The target was the HEPN AbiU2-like domain-containing protein from Rhizobium.

Target sequence: MDRKAIDLTLVRKALAKHNDLKELVDAIRKYEAASSVLAELSDVIVALDAIAEIQTNAMARSKFSGSLMVDAVVTYCRATHSKGAARGHIGATKRYTTAQMEKHRRIVDLRDKVFAHQGFPSEEHGLRWLDERAVVKLVGGDGILSFNRTRANYLAAAVEDLRELVAIAAATAKSLSEERGMSVHEVHLKHADDPRVMEAIRASPFDPYDFFGPGQDADEFWDIAHGKRGEILRNSDR

Starting nanobody, numbered sequentially along the chain: EVQLVESGGGLVQAGGSLRLSCVASGIKLRMITTAWYRQPPGNERDWVATIYRYATVAADSVKGRFTVSRDNAKNTLYLQMNSLEPEDTATYYCWDFFNSIWGQGTLVTVSS

Co-folded model of the target and the binder:
């Protein structure tokens, strides 16, 4: 089978110095942005499922729920709210209702005021996330000083809101990814005979075994349905 | 190859009920998050309900009337639609978040 794959990310980078090819460079960049947001929203889903799965194991719940909550909230906010990211903002929240935007604001506030600070509570969220007290016990004639803390490892309302919000944002990101993918194809056709574009394409082969490493994702790259995001866990001895 | 095939649509009177099915092949639904969306005539797709591995969530407009469920043995996602209203008229799609694929859709028409 005669099969070729082109790394459009490398093509875009090679052509970035050519201002008269900006339309093509921008088309690829916009497709990357929408697709990257969709991938991050899928990561939020994974975190939400992991949070739910470990609730039945007291040890895992105690150790990991807080970290998974932070990951879900931070990743969601990066996908939907962050400005100034190199990727660019895609408007993933544009289909939110007024009520859903209020839920979104509360998630962003949770990121900003509770998770981004070292556990310092805010009145809206933080009093339930972390509470710390210095306490002295008076026993006999003696005082015993201790430091006591409680921390929520699971914020049910935030998880419920994220499940709703991610579903809507992911559909928006998917629609944009599809639209922008068609635009890359159309714009590429306008420049197909430009020698600089032809050379960038020739110089930018995509090798699935180099990119994914040996394994199922590389083996399945050529399947028609391949294009889902895979997570590849590499050994730490690298 | 991963595929999603919707069925169960049709014409139904307002106040009636209908159950939609989405049969998956090439992937196990118990291991992934899937959802129902609908596209009313001449409009964009709207989210209806999502089934996560351990929870479900539904849009406010269908809460209490629609229930999403999964039969792991049949690898099938269901949408039970009760108390149907003309505003529920749409083509209904199932969605697989991890493979980013839609099914072909099944048309539901709710008459007055």
């Amino acid at each position: 089978m005669d099969r070729k794959a082109i790394d459009l990310t490398l093509v875009r980078k090679a052509l970035a110095k050519h201002n008269d090819l900006k339309e093509l460079v921008d088309a690829i960049r916009k497709y990357e942005a929408a697709s990257s947001v969709l991938a991050e929203l899928s990561d939020v889903i994974v975190a939400l499922d992991a949070i739910a799965e470990i609730q039945t194991n007291a040890m895992a719940r105690s150790k990991f729920s807080g970290s998974l909550m932070v990951d879900a909230v931070v990743t969601y906010c990066r996908a939907t709210h962050s400005k100034g990211a190199a990727r660019g903002h895609i408007g993933a929240t544009k289909r939110y209702t007024t009520a859903q935007m209020e839920k979104h604001r509360r998630i962003v506030d949770l990121r900003d005021k509770v998770f981004a600070h070292q556990g310092f509570p805010s009145e809206e969220h933080g009093l339930r996330w972390l509470d710390e007290r210095a306490v002295v016990k008076l026993v006999g004639g003696d005082g015993i000083l201790s430091f006591n803390r409680t921390r929520a490892n699971y914020l049910a309302a935030a998880v419920e809101d994220l499940r709703e919000l991610v579903a809507i944002a992911a559909a928006t990101a998917k629609s944009l990814s599809e639209e922008r993918g068609m635009s890359v194809h159309e714009v590429h056709l306008k420049h197909a005979d430009d020698p600089r574009v032809m050379e960038a394409i020739r110089a930018s082969p995509f090798d699935p075994y180099d990119f994914f490493g040996p394994g199922q994702d590389a083996d399945e790259f050529w399947d028609i349905a391949h294009g889902k995001r895979g997570e590849i866990l590499r050994n730490s001895d690298r | 190859e991963v595929q999603l095939v919707e069925s169960g649509g049709g014409l139904v009177q307002a106040g009636g009920s209908l159950r939609l099915s989405c049969v998956a092949s090439g992937i196990k639904l118990r291991m992934i998050t899937t959802a129902w969306y609908r596209q009313p005539p001449g409009n964009e797709r709207d989210w209806v309900a999502t089934i996560y591995r351990y929870a479900t969530v539904a849009a406010d407009s269908v809460k209490g009337r629609f229930t999403v469920s999964r039969d792991n043995a049949k690898n099938t996602l269901y949408l039970q639609m009760n108390s149907l209203e003309p505003e529920d008229t749409a083509t209904y799609y199932c969605w697989d978040f991890f493979n980013s694929i839609w099914g072909q859709g099944t048309l539901v028409t709710v008459s007055s």

All structures and effects on binding described here come from a model's predictions, and none was measured.

The first variant carried R53->G in the binder's CDR2, and predicted affinity fell sharply. In the starting design, which served as the reference, the arginine lay against target D49. With glycine, the model could not place the nanobody with confidence. Glycine removes the side chain and its positive charge while freeing the backbone, so the loss may reflect poorer contact with an acidic surface, a looser loop, or both.

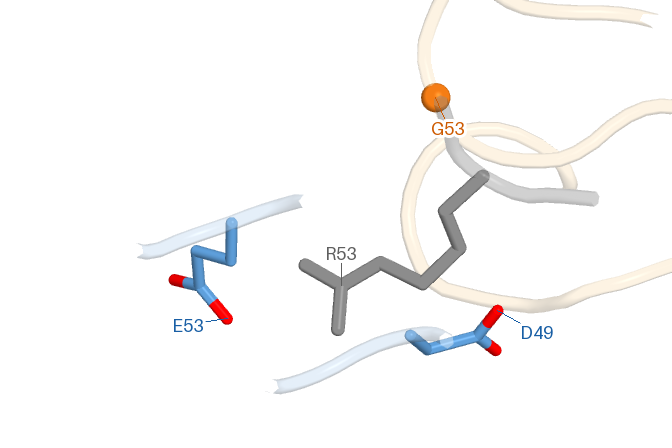
Close-up of R53->G near target D49 and E53, with the old side chain in gray, the new one in orange and target residues in blue. In every panel, a dashed line is a polar contact in that particular model; the description keeps to bonds found in a majority of the models.

The neighboring mutation Y52->V was predicted to be very harmful. The tyrosine had rested against target I45, D49 and R163 and formed a hydrogen bond to the backbone of R163. The valine variant had no reliable modelled position on the target. A short, nonpolar side chain probably made a poor partner for these largely charged residues. The starting design remained the reference.

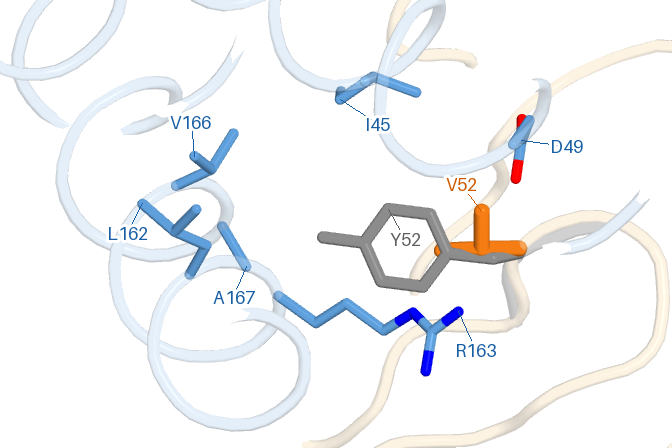
Y52->V laid onto the reference pose, with target residues including I45, D49 and R163.

Next, V57->Q in CDR2 was combined with I101->F in CDR3, and predicted affinity rose. The valine had touched target R163 and E164. Glutamine, longer and tipped with an amide, stayed against E164 and formed a hydrogen bond to the backbone of target E160. At binder position 101, isoleucine had made no lasting contact, whereas the backbone of the phenylalanine bonded to target K174.

Elsewhere, binder T33, already hydrogen-bonded to target D49, added a bond from its backbone to D49 and another to target R163, while binder F98 settled against target S42. The benefit could not be assigned to either mutation alone. Both were carried forward in the new reference.

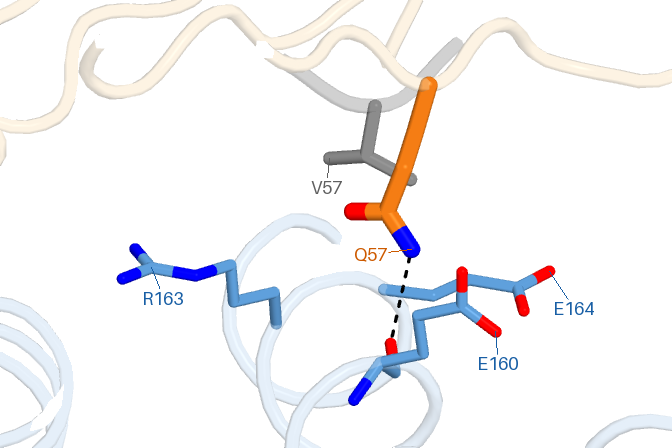
V57->Q beside target E160, R163 and E164.

Pairing T33->A in CDR1 with Y52->L in CDR2 brought a large drop in predicted affinity. In the reference, the threonine touched target I45 and bonded to D49 and R163, and the tyrosine lay against R163. The variant yielded no trustworthy complex. It had lost polar groups from the same patch of the interface, but the two effects could not be separated, and neither mutation was kept.

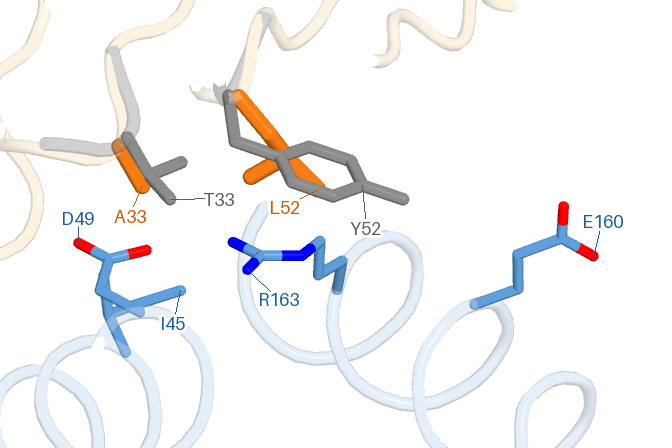
T33->A and Y52->L laid onto the reference pose, with target I45, D49, E160 and R163.

The CDR3 mutation F98->R was predicted to be very helpful. Phenylalanine had contacted target S42 and V46. Arginine preserved the contact with V46 and formed a salt bridge with target D49. Its hydrocarbon stem can lie against a nonpolar residue while its charged tip meets a carboxylate, and that added polar interaction was the likely source of the gain. Binder M31 also came to touch target E53, while binder W102 lost its packing and backbone hydrogen bond with target E178. This variant became the reference.

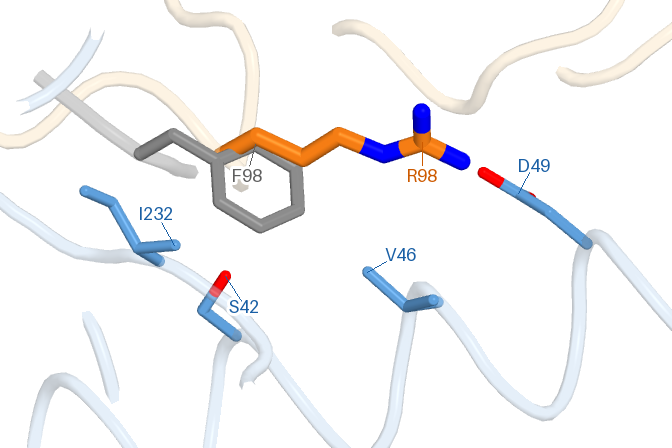
F98->R with target S42, V46, D49 and I232.

With Y52->W in CDR2 and S100->L in CDR3, predicted affinity rose again. Tryptophan lay against target R163 as tyrosine had, offering a broader aromatic face to the arginine. The serine had interacted only through a backbone hydrogen bond to target K174. Leucine kept that bond and added side-chain contact with target L38 and S42. Covering the nonpolar L38 was a plausible benefit, although the share of each mutation was unknown. Both entered the reference.

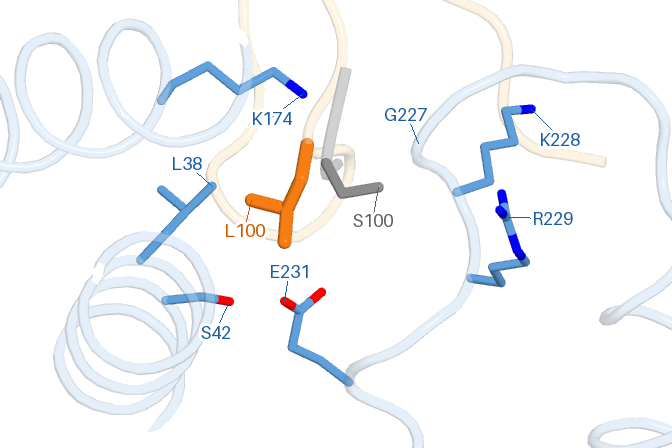
S100->L among target residues including L38, S42, K174 and K228.

When T33->A was tried alone, predicted affinity fell steeply. The threonine's hydrogen bonds to target D49 and R163 disappeared, and alanine only grazed I45 and D49. The effects spread: binder R98 lost its salt bridge with D49, and binder R53 lost contact with target A52. Binder W52 gained contacts with target I45, L48 and D49, which evidently did not compensate. The threonine thus appeared to organize the polar network around D49, and it was retained.

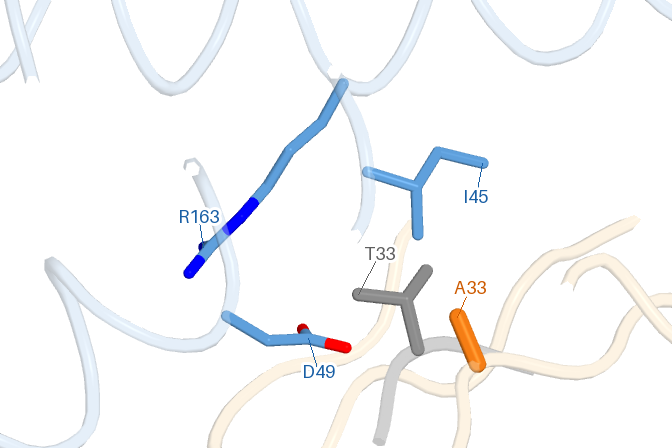
T33->A facing target I45, D49 and R163.

T33->V, too, was predicted to be very harmful. Valine has nearly the shape of threonine, with a methyl group in place of the hydroxyl. It might have filled the same space beside target I45, but its side chain could not bond to D49 or R163, and the model found no dependable binding arrangement. The comparison suggested that the hydroxyl mattered more than bulk alone. The reference was unchanged.

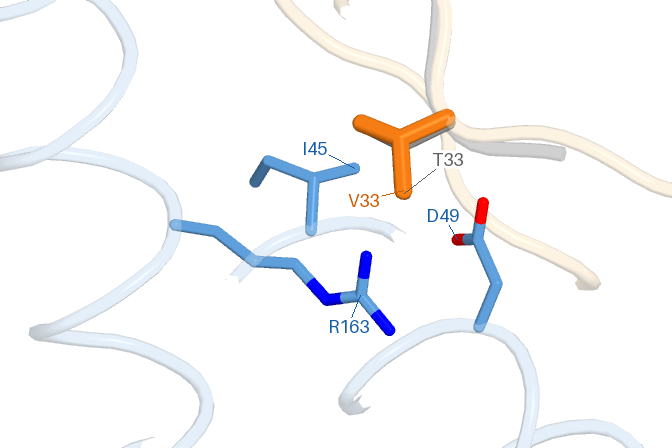
T33->V laid onto the reference pose, with target I45, D49 and R163.

The CDR2 mutation W52->L lowered predicted affinity greatly. Leucine still touched target R163, as tryptophan had, and also reached target D49 and A52, so a simple loss of contact did not explain the result. The kind of contact may have mattered more. An aromatic ring can interact favorably with arginine's positive charge, whereas leucine, like the valine tried earlier, cannot. Tryptophan stayed.

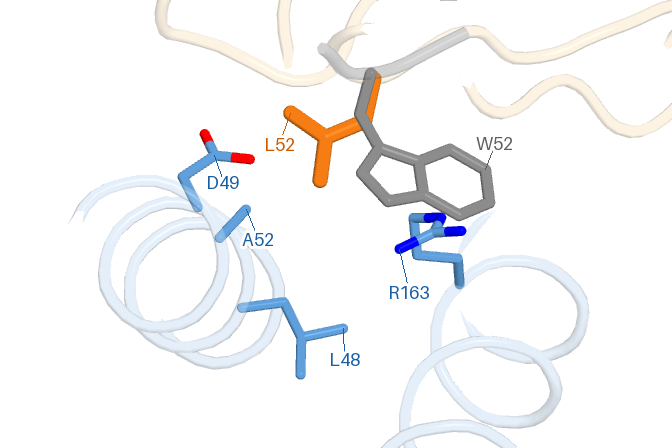
W52->L with target L48, D49, A52 and R163.

In CDR3, R98->Y was predicted to be harmless, though it brought no clear gain. Tyrosine kept the contact with target V46 and lay against D49, replacing the salt bridge with a hydrogen bond. Binder R53 traded its contact with target A52 for a salt bridge with target E53, and binder W95 reached target L38. Binder T33 lost its bond to R163 and its backbone bond to D49.

Arginine and tyrosine can both donate a hydrogen bond to D49, which the original phenylalanine side chain could not. That shared ability suggested that a polar tip sufficed here, even without a charge. The reference kept R98.

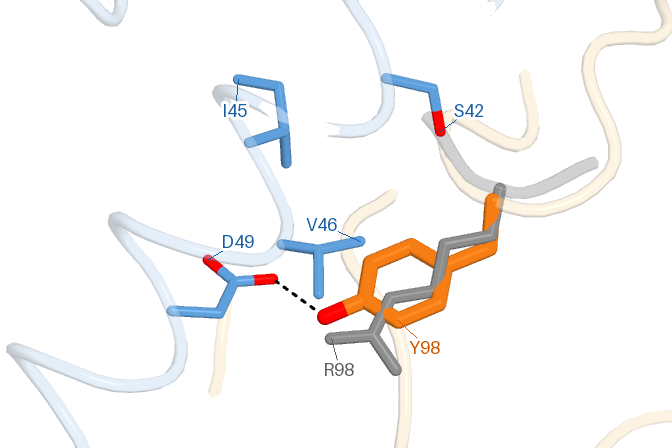
R98->Y beside target S42, I45, V46 and D49.

The mutation W52->D left predicted affinity about level. Although much smaller than tryptophan, aspartate stayed against target R163 and formed a salt bridge with it. Binder Y54 gained packing against target A52 and a hydrogen bond to its backbone, and binder W95 touched target A171. Size alone therefore did not seem to govern binder position 52. A ring or a negative charge could each partner the arginine, whereas the aliphatic residues tried could do neither. With no clear improvement, W52 was retained.

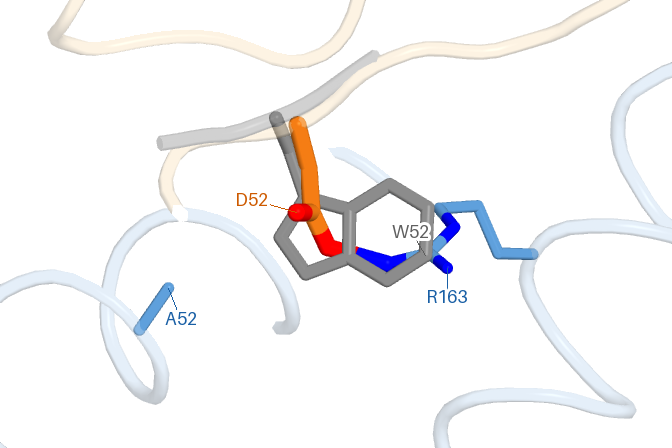
W52->D with target A52 and R163.

Together, L100->I and F101->L in CDR3 were predicted to be very harmful. Isoleucine still touched target L38 and S42, but the backbone hydrogen bond to target K174 was gone. F101, which in this reference rested on target K228, gave way to a leucine with no persistent contact. Binder F97 also lost contact with target A170, and binder R98 with target V46. Isoleucine's branching close to the backbone, the loss of the aromatic ring, or both may have unsettled the loop. Neither mutation was adopted.

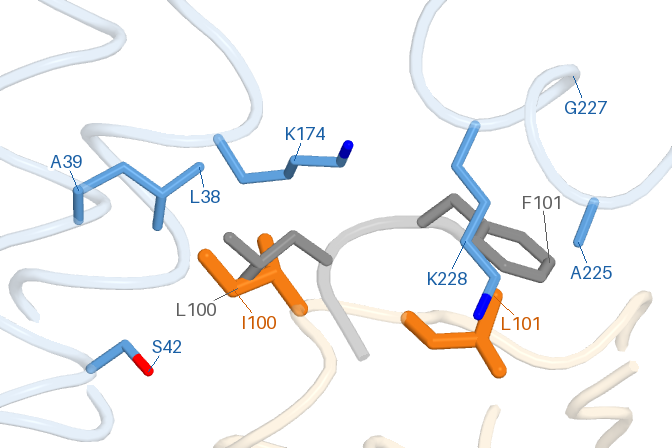
L100->I and F101->L among target residues including L38, S42, K174 and K228.

Predicted affinity dropped far below that of the reference with T50->G in CDR2. The threonine had only brushed target A167, yet the glycine variant could not be placed reliably. So light a contact did not account for the loss. Threonine favors extended strand structure and may have supported the base of the loop. It was left in place.

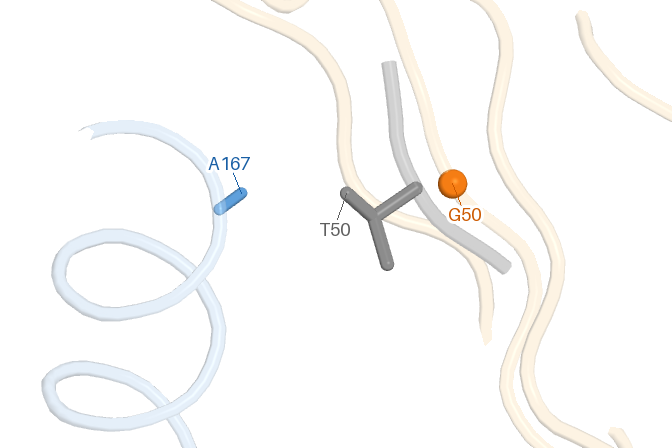
T50->G near target A167.

Combining T33->H in CDR1 with L100->D in CDR3 caused a large fall in predicted affinity. No convincing complex emerged to replace the threonine's contacts with target I45, D49 and R163 or the leucine's with L38, S42 and K174. Histidine can form hydrogen bonds but may have been too bulky for the threonine's site, while aspartate would have put a charge beside nonpolar L38. Either could have been responsible, and the reference stood.

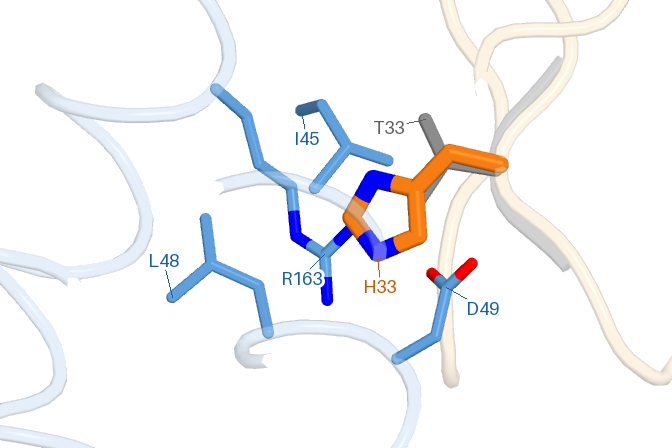
T33->H laid onto the reference pose, with target I45, L48, D49 and R163.

The best design overall carried Y52->W, V57->Q, F98->R, S100->L and I101->F. Its predicted affinity was far above that of the starting nanobody, and its interface was modelled with confidence.

Best design: EVQLVESGGGLVQAGGSLRLSCVASGIKLRMITTAWYRQPPGNERDWVATIWRYATQAADSVKGRFTVSRDNAKNTLYLQMNSLEPEDTATYYCWDFRNLFWGQGTLVTVSS

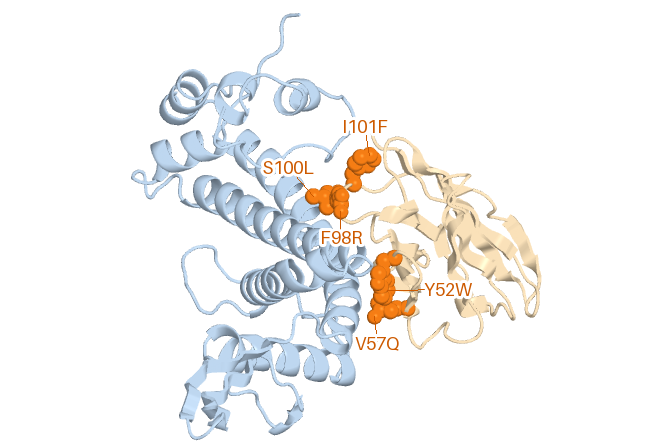
The whole final complex, with the target in pale blue, the binder in pale orange and side chains that differ from the start as orange spheres.

The predictions favored a binder that met the helical residues D49 and R163 of the target with well-matched partners. Binder position 33 needed threonine, probably for its compact shape and its hydroxyl. Position 98 did best with arginine or tyrosine, which could lie on target V46 and bond to D49. Position 52 suited an aromatic residue or aspartate facing R163. Glutamine at 57, reaching the backbone of target E160, and leucine and phenylalanine at 100 and 101, against target L38 and K228, were favored only as parts of paired mutations.

Other contacts persisted without being tested. Binder Y37, W47 and F97 covered the target helix around A167, binder W95 lay on target K174, and binder E44, R45 and D46 engaged target R95. The changes to avoid, according to the predictions, were alanine or valine at binder position 33, valine or leucine at 52, glycine at 50 or 53, and the combination of isoleucine at 100 with leucine at 101.